Biochemist: A tryptophan on a target helix sits at the heart of this site, with hydrophobic and acidic neighbours and a basic loop nearby. The target is a Bacillus transposase: MKNHIKVNGKLLQTNKKWSHLRKKQKDHISNWLRREYIQFVRTHHRKPRKYEHDEIIHEVMNQIQEREIWIPYGEVKKYYVSKIGKWFRKIEGEWERQIDNNERLKALKEK

The binder is a nanobody, starting from this sequence: EVQLLESGGGEVQPGGSLRLSCAASGFLISDYYTSWYRQAPGKQREWVSTILWSGRTKYAESVKGRFTISRDNAKNTLYLQMSSLRAEDTAVYYCATISYFGGAGSPDDVDYWGQGTLVTVKP

The two are predicted to dock like this:
């Protein structure tokens, strides 16, 4: 069969796309990626470097495998890259709200 | 190995302008929230301005409209353009990297400090 490989006795589609996943599968993977990305930023106080993106995605691939979801790494990485800007904007928005609130409180304490 | 080296401080008349520079080494400023803080004589260090990873900028209310933070990623350098300077702007100015999830603006949330550069606005 074209576009398939055999892995552990199963015939897996090599051309499977992100869009071919069921909605629940997409939601699980998206949530796992977001959680790992946010955890990295919280731990390192910076955005991931090129190789650290792959480390984040690789950690999530373990959870994908545990759920017996088949999707090529390249499709997961493509989705991840498309989302990290949005996730980071939410993180920055939270920081911006904190600084705005602190400035408001400082103004209230001044004469 | 992280180093931040400020320059550009000096004496200036009220209403004058200065441009501060902060050369960074050992990290890429585009990967971090980089900030300016200042410490006036006898006072605690206070937050002045931050440029976010996305390039968005935030300013303390006391400097908004007068100061502009920017960066040059190719030179790995952070800048603070100060204009309409006032006597109360007299301070040692510090370049800093901040903890992303700490109490925003608090000096306790700074990961690395520069040496400082003195700005004196004559009364």
């Amino acid at each position: 069969m074209k576009n398939h490989i055999k892995v552990n006795g199963k015939l897996l589609q090599t051309n499977k796309k992100w869009s071919h996943l069921r909605k629940k599968q997409k939601d699980h993977i998206s949530n796992w990626l977001r959680r790992e990305y946010i955890q990295f930023v919280r731990t390192h106080h910076r955005k991931p470097r090129k190789y650290e993106h792959d480390e984040i995605i690789h950690e999530v691939m373990n959870q994908i495998q545990e759920r017996e979801i088949w999707i090529p790494y390249g499709e997961v990485k493509k989705y991840y890259v498309s989302k990290i800007g949005k996730w980071f904007r939410k993180i920055e928005g939270e920081w911006e709200r904190q600084i705005d609130n602190n400035e408001r409180l400082k103004a209230l304490k001044e004469k | 190995e992280v180093q931040l080296l400020e320059s550009g401080g000096g004496e200036v008349q009220p209403g004058g302008s200065l441009r501060l520079s902060c050369a960074a080494s050992g990290f890429l400023i585009s990967d971090y929230y980089t900030s300016w803080y200042r410490q006036a004589p006898g006072k605690q260090r206070e937050w002045v301005s931050t440029i976010l990873w996305s390039g968005r900028t935030k300013y303390a209310e006391s400097v908004k409209g007068r100061f502009t933070i920017s960066r040059d990623n190719a030179k790995n350098t952070l800048y603070l353009q100060m204009s309409s300077l006032r006597a109360e702007d007299t301070a040692v100015y510090y370049c800093a990297t901040i903890s992303y999830f700490g109490g925003a603006g608090s000096p306790d949330d700074v990961d690395y400090w520069g040496q400082g550069t003195l700005v004196t606005v004559k009364p």

Structural biologist: All structures and outcomes here are computed predictions, untested by experiment. Numbering runs sequentially along each chain, with no antibody scheme.

Biochemist: The binder's F101, in CDR3, rests against the target's V41, R42 and I91. Does F101W weaken or strengthen binding?

Structural biologist: It weakens predicted binding. The variant has no reliable placement, but the larger indole may fit this patch poorly.

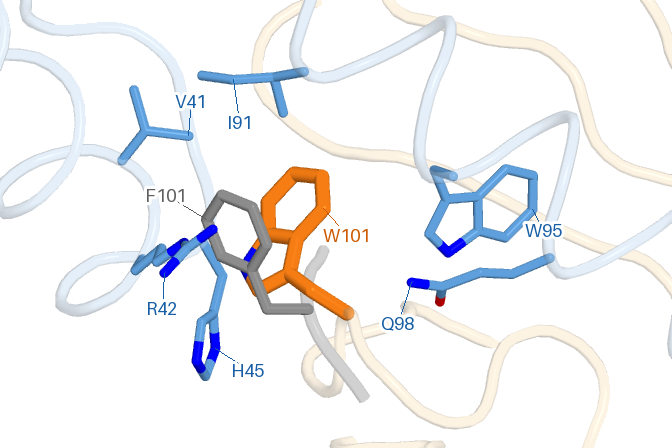
F101W near target V41, R42 and I91, with the old side chain gray, the new one orange and target residues blue. The close-ups each come from a single predicted structure, whose polar contacts are dashed; some don't hold up in repeat predictions, and the text doesn't count them.

Biochemist: In CDR1, D31 hydrogen-bonds to target K47, backbone to backbone. Is the D31N variant going to bind worse?

Structural biologist: Yes, worse in the prediction, with an uncertain pose. Asparagine could make the same backbone bond, so the loss probably comes from removing a negative charge beside the basic loop.

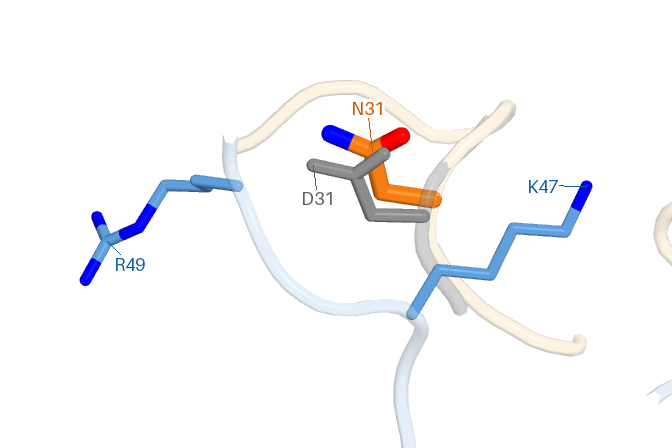
D31N beside target K47 and R49.

Biochemist: T34, also in CDR1, has no lasting contact with the target. With T34M, which way would binding move?

Structural biologist: Upward, the model predicts, and this becomes the current lead. M34 makes no steady contact either. Binder W53 gains packing against target V41, R46 and E92, while binder Y32 and Y33 lose their hydrogen bonds to R46 and E92, respectively. Methionine may act indirectly, by changing how the loops sit.

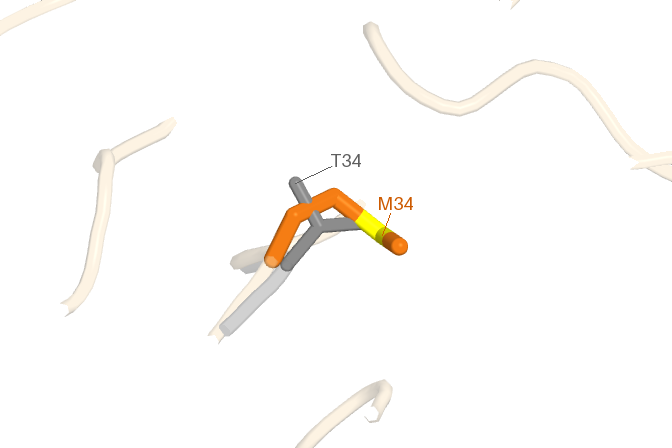
T34M, with no target residue close enough to draw.

Biochemist: L52 in CDR2 lies against target E92, W95 and E96. Does L52G make the binder stickier?

Structural biologist: No, it is predicted to be far less sticky. No dependable pose emerges, but glycine presumably leaves a gap beside W95 and may loosen the loop.

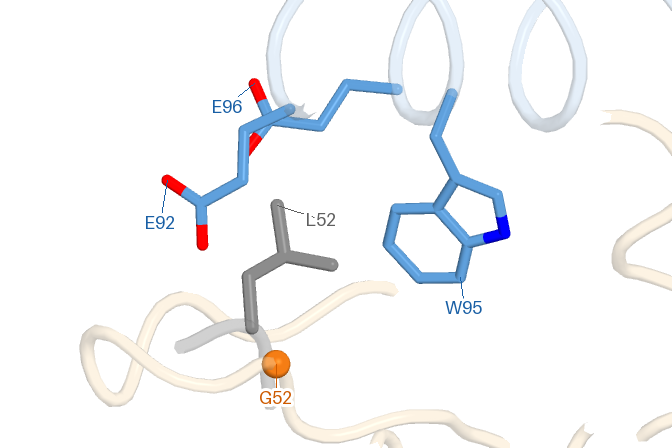
L52G facing target E92, W95 and E96.

Biochemist: In the current lead, F101 touches target V41 and R42. Does F101E strengthen binding or weaken it?

Structural biologist: Modelled binding weakens. E101 keeps contact with R42 and forms a salt bridge to it, but loses V41, while binder D31 picks up target R46. The charge pair apparently cannot make up for the lost hydrophobic packing.

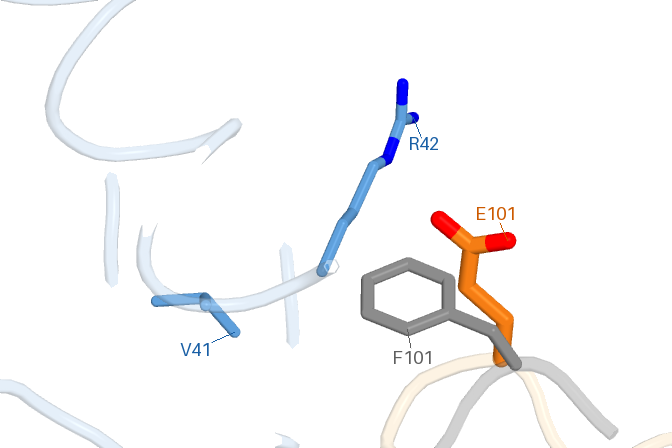
F101E with target V41 and R42.

Biochemist: R56 in CDR2 forms salt bridges with target E92 and E96. Will the R56S variant bind worse?

Structural biologist: Yes, far worse by prediction. Its position on the target is unresolved, though a short, neutral serine would be unable to complement that acidic patch, which is the likely cost.

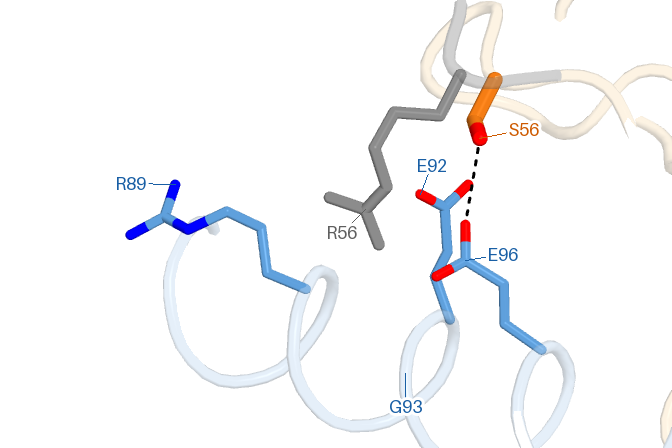
R56S near target R89, E92 and E96.

Biochemist: A104 in CDR3 nestles against target W95, Q98 and I99, with a backbone hydrogen bond to N102. If the current lead acquires A104D, where does binding go?

Structural biologist: Sharply downward, the model suggests, with no trustworthy pose. Pressing a carboxylate against W95 and I99 probably strips away its water without offering a compensating charge.

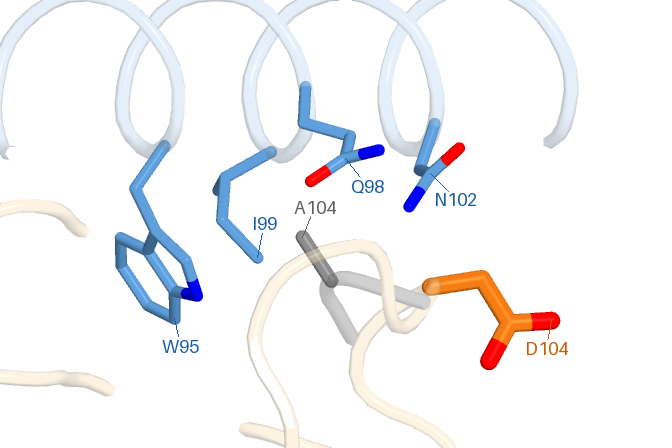
A104D among target W95, Q98, I99 and N102.

Biochemist: S54 in CDR2 hydrogen-bonds to target E92 through both backbone and side chain. Does S54W make the nanobody stickier?

Structural biologist: No, much less sticky, as computed. The arrangement is uncertain, but tryptophan removes the bonding hydroxyl and probably crowds a close approach to the helix.

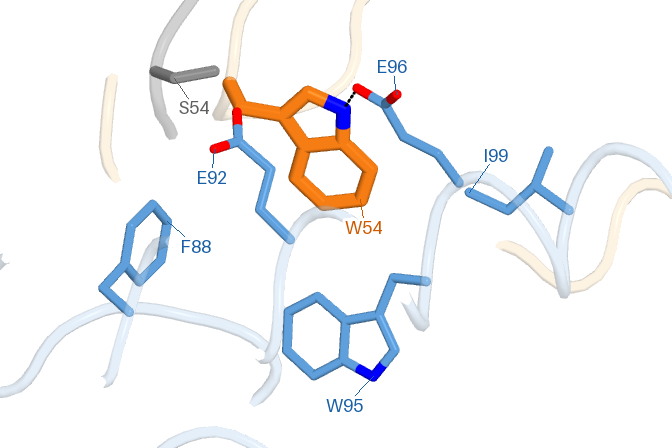
S54W near target F88, E92 and W95.

Biochemist: Y33 in CDR1 leans on target E92 and W95. Does Y33F weaken or strengthen binding?

Structural biologist: It greatly strengthens predicted binding, and joins T34M in the current lead. F33 touches the same residues, so the contacts don't explain the gain. The hydroxyl has no bond to E92 in the T34M background, so perhaps removing it avoids burying an unpaired polar group.

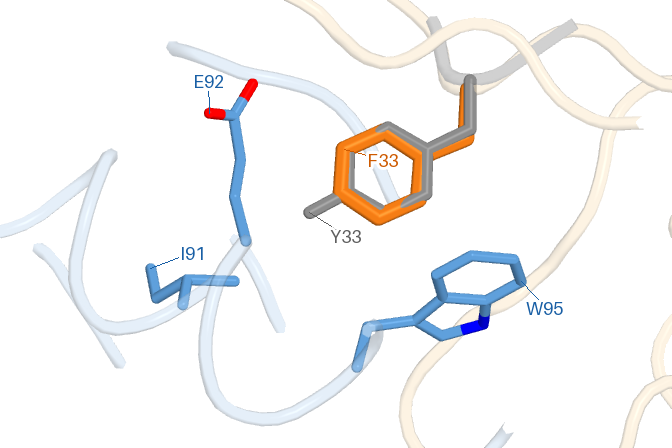
Y33F beside target I91, E92 and W95.

Biochemist: In this lead, A104 shows only its backbone hydrogen bond to target N102. Is the A104V variant going to bind worse?

Structural biologist: No, about equally in the model, so alanine stays. Valine keeps that bond and contacts target W95, Q98 and I99. There seems to be room for a little nonpolar bulk, but no reward for it.

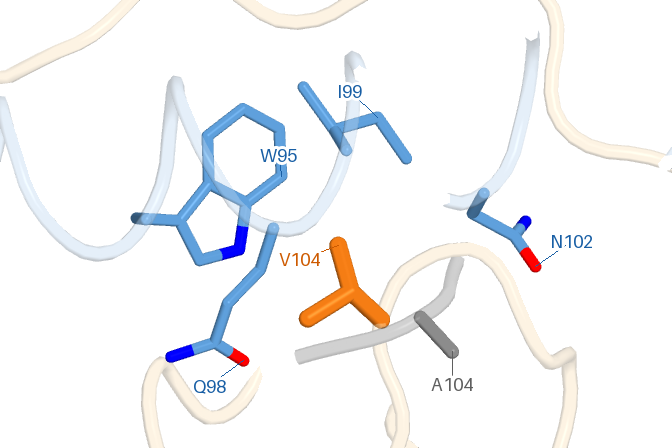
A104V with target W95, Q98, I99 and N102.

Biochemist: G102 in CDR3 only grazes target Q98. Suppose the current lead takes G102D: which way would binding move?

Structural biologist: Steeply downward, by prediction, and the complex is poorly defined. So slight a contact hardly explains that. The loop may need glycine's backbone freedom, or target E94 may repel the aspartate.

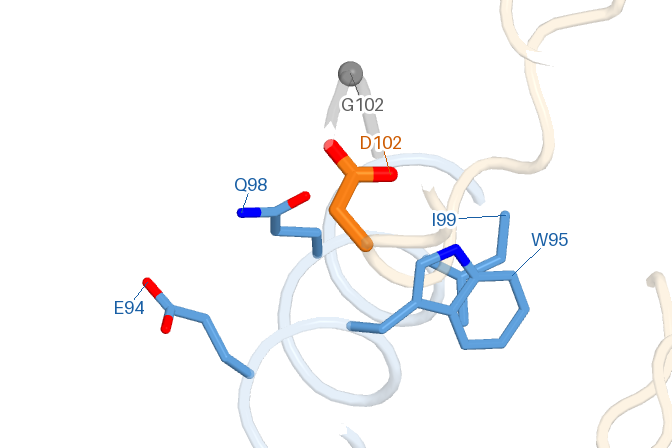
G102D laid onto the earlier design's pose, near target E94, W95 and Q98.

Biochemist: The binder's I98, in CDR3, touches target W95. Does I98V make it stickier?

Structural biologist: No, the expected stickiness is about equal, and I98 remains. Valine still reaches W95, although binder K58 loses its contact there. The smaller branched side chain appears sufficient.

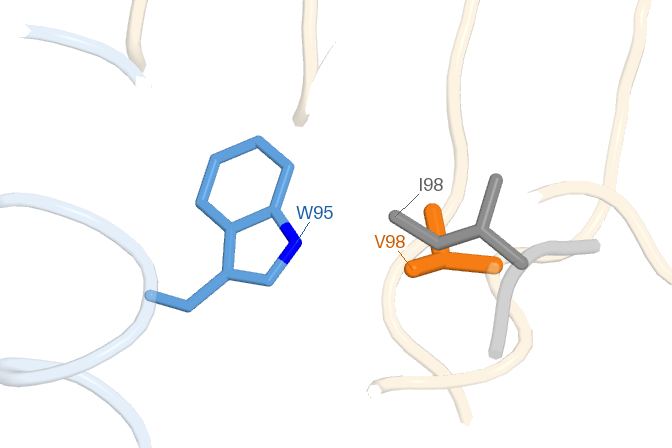
I98V against target W95.

Biochemist: D111 in CDR3 lies against target H45 and hydrogen-bonds to it. Does D111H weaken or strengthen binding?

Structural biologist: Neither; predicted binding is steady, and the lead is unchanged. Histidine keeps the packing without the bond. Binder Y32 and F101 also come to touch H45, and binder D109 hydrogen-bonds to target W95, which may compensate.

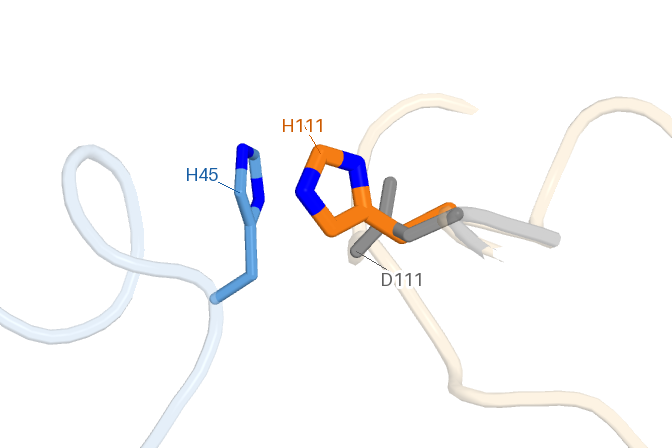
D111H beside target H45.

Biochemist: Binder L52 still sits on target E92, W95 and E96. Will the L52I variant bind worse?

Structural biologist: No, about equally as modelled, so leucine is retained. Isoleucine covers the same residues, and binder R56 regains a salt bridge to E92. A hydrophobic replacement of the same size seems to do the same job.

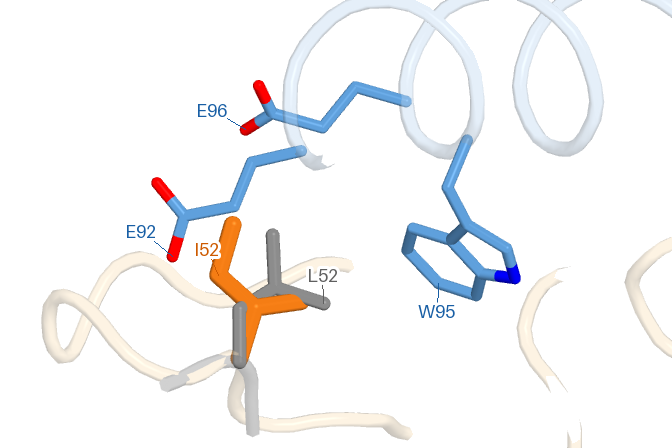
L52I with target E92, W95 and E96.

Biochemist: Y32 in CDR1 rests on target R46. If the current lead acquires Y32E, which direction does binding take?

Structural biologist: Downward, according to the prediction. Glutamate merely brushes target H45 and R46. Binder D31 loses its backbone bond to target K47, and binder Y100 and F101 lose target W95 and V41, respectively. The ring probably braces this edge in a way that negative charge cannot.

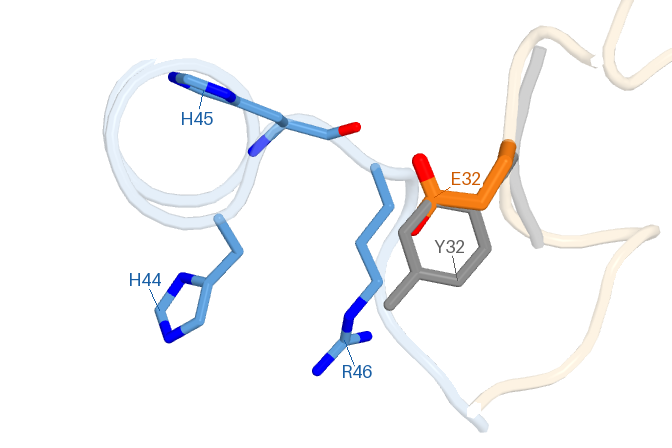
Y32E near target H44, H45 and R46.

Biochemist: G103 in CDR3 makes only glancing contact with target Q98. Does G103Y make the binder stickier?

Structural biologist: No, it is computed to be about as sticky, and glycine stays. Tyrosine contacts and hydrogen-bonds to target N102, while binder Y100 gains a hydrogen bond to target E94. Those bonds may do little more than replace bonds to water.

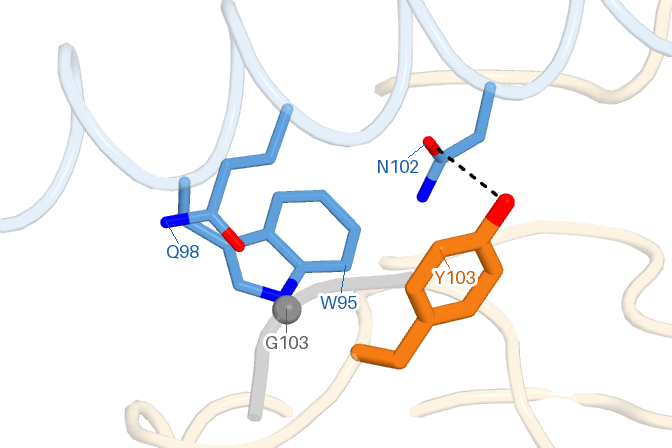
G103Y with target W95, Q98 and N102.

Biochemist: Y100 in CDR3 spans target V41, I91 and W95. Does Y100V weaken or strengthen binding?

Structural biologist: It strengthens modelled binding and enters the current lead. V100 touches only V41, while binder F101 now reaches I91. The smaller residue may let its neighbour settle better into the hydrophobic patch.

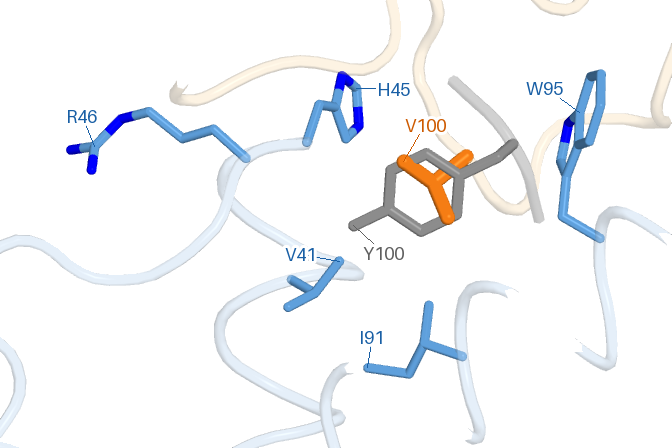
Y100V among target V41, H45, I91 and W95.

Biochemist: Given binder L52's contacts with target E92, W95 and E96, is the L52K variant going to bind worse?

Structural biologist: Yes, predicted binding is far worse, with no convincing placement. Despite the nearby glutamates, this position seems to need nonpolar bulk against W95, and lysine's charge may end up partly buried.

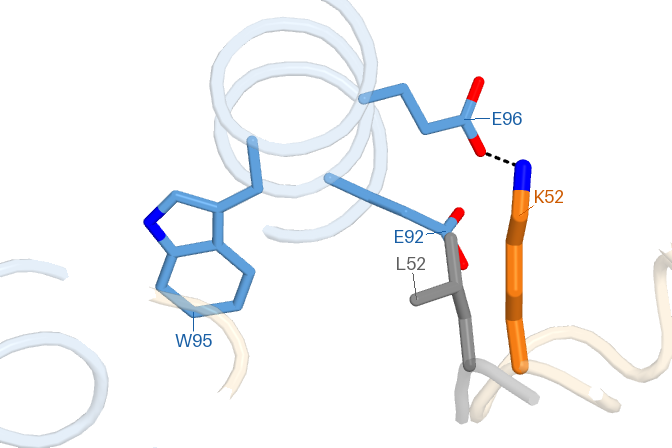
L52K facing target E92, W95 and E96.

Biochemist: Binder A104 now touches target W95, Q98 and I99, with backbone hydrogen bonds to Q98 and N102. Where would A104G move binding?

Structural biologist: Probably nowhere; the prediction stays flat and alanine is kept. Glycine retains only the N102 bond, suggesting that the methyl group's packing contributes little.

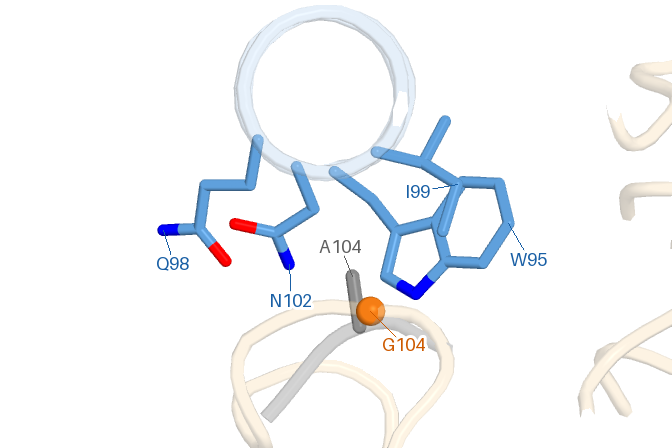
A104G near target W95, Q98, I99 and N102.

Biochemist: Which design ranks best overall?

Structural biologist: The one carrying T34M, Y33F and Y100V, which has a confidently modelled interface and is predicted to bind far better than the start: EVQLLESGGGEVQPGGSLRLSCAASGFLISDYFMSWYRQAPGKQREWVSTILWSGRTKYAESVKGRFTISRDNAKNTLYLQMSSLRAEDTAVYYCATISVFGGAGSPDDVDYWGQGTLVTVKP

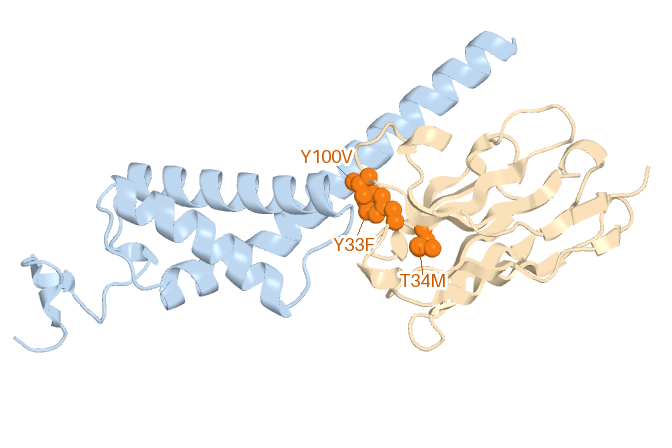
The whole final complex, with the target pale blue, the binder pale orange and the side chains from Y33F, T34M and Y100V as orange spheres.

Biochemist: What does this target want from a binder?

Structural biologist: The predictions favor a largely nonpolar surround for target W95, supplied by binder F33, W47, T50, L52 and I98. Phenylalanine is preferred to tyrosine at 33, leucine or isoleucine suits 52, and isoleucine or valine suits 98. Binder W53 and F101 cover the target's V41 and I91, with compact valine preferred to tyrosine at 100. Methionine at 34 appears to help without touching the target.

Around that core, the favored design pairs binder S54 with target E92, and binder R56 and K58 with target E96 and D100, respectively. Toward the target's basic loop, the predictions favor an acidic residue at binder position 31 and tyrosine at 32.

Binder positions 103 and 111 tolerate the replacements tried, and 104 accepts glycine, alanine or valine. The predictions argue against glycine or lysine at 52, bulk at 54, losing arginine at 56, tryptophan at 101, and acidic side chains at 32, 101, 102 or 104. A nearby opposite charge on the target is too little reason to give up a well-fitted hydrophobic contact.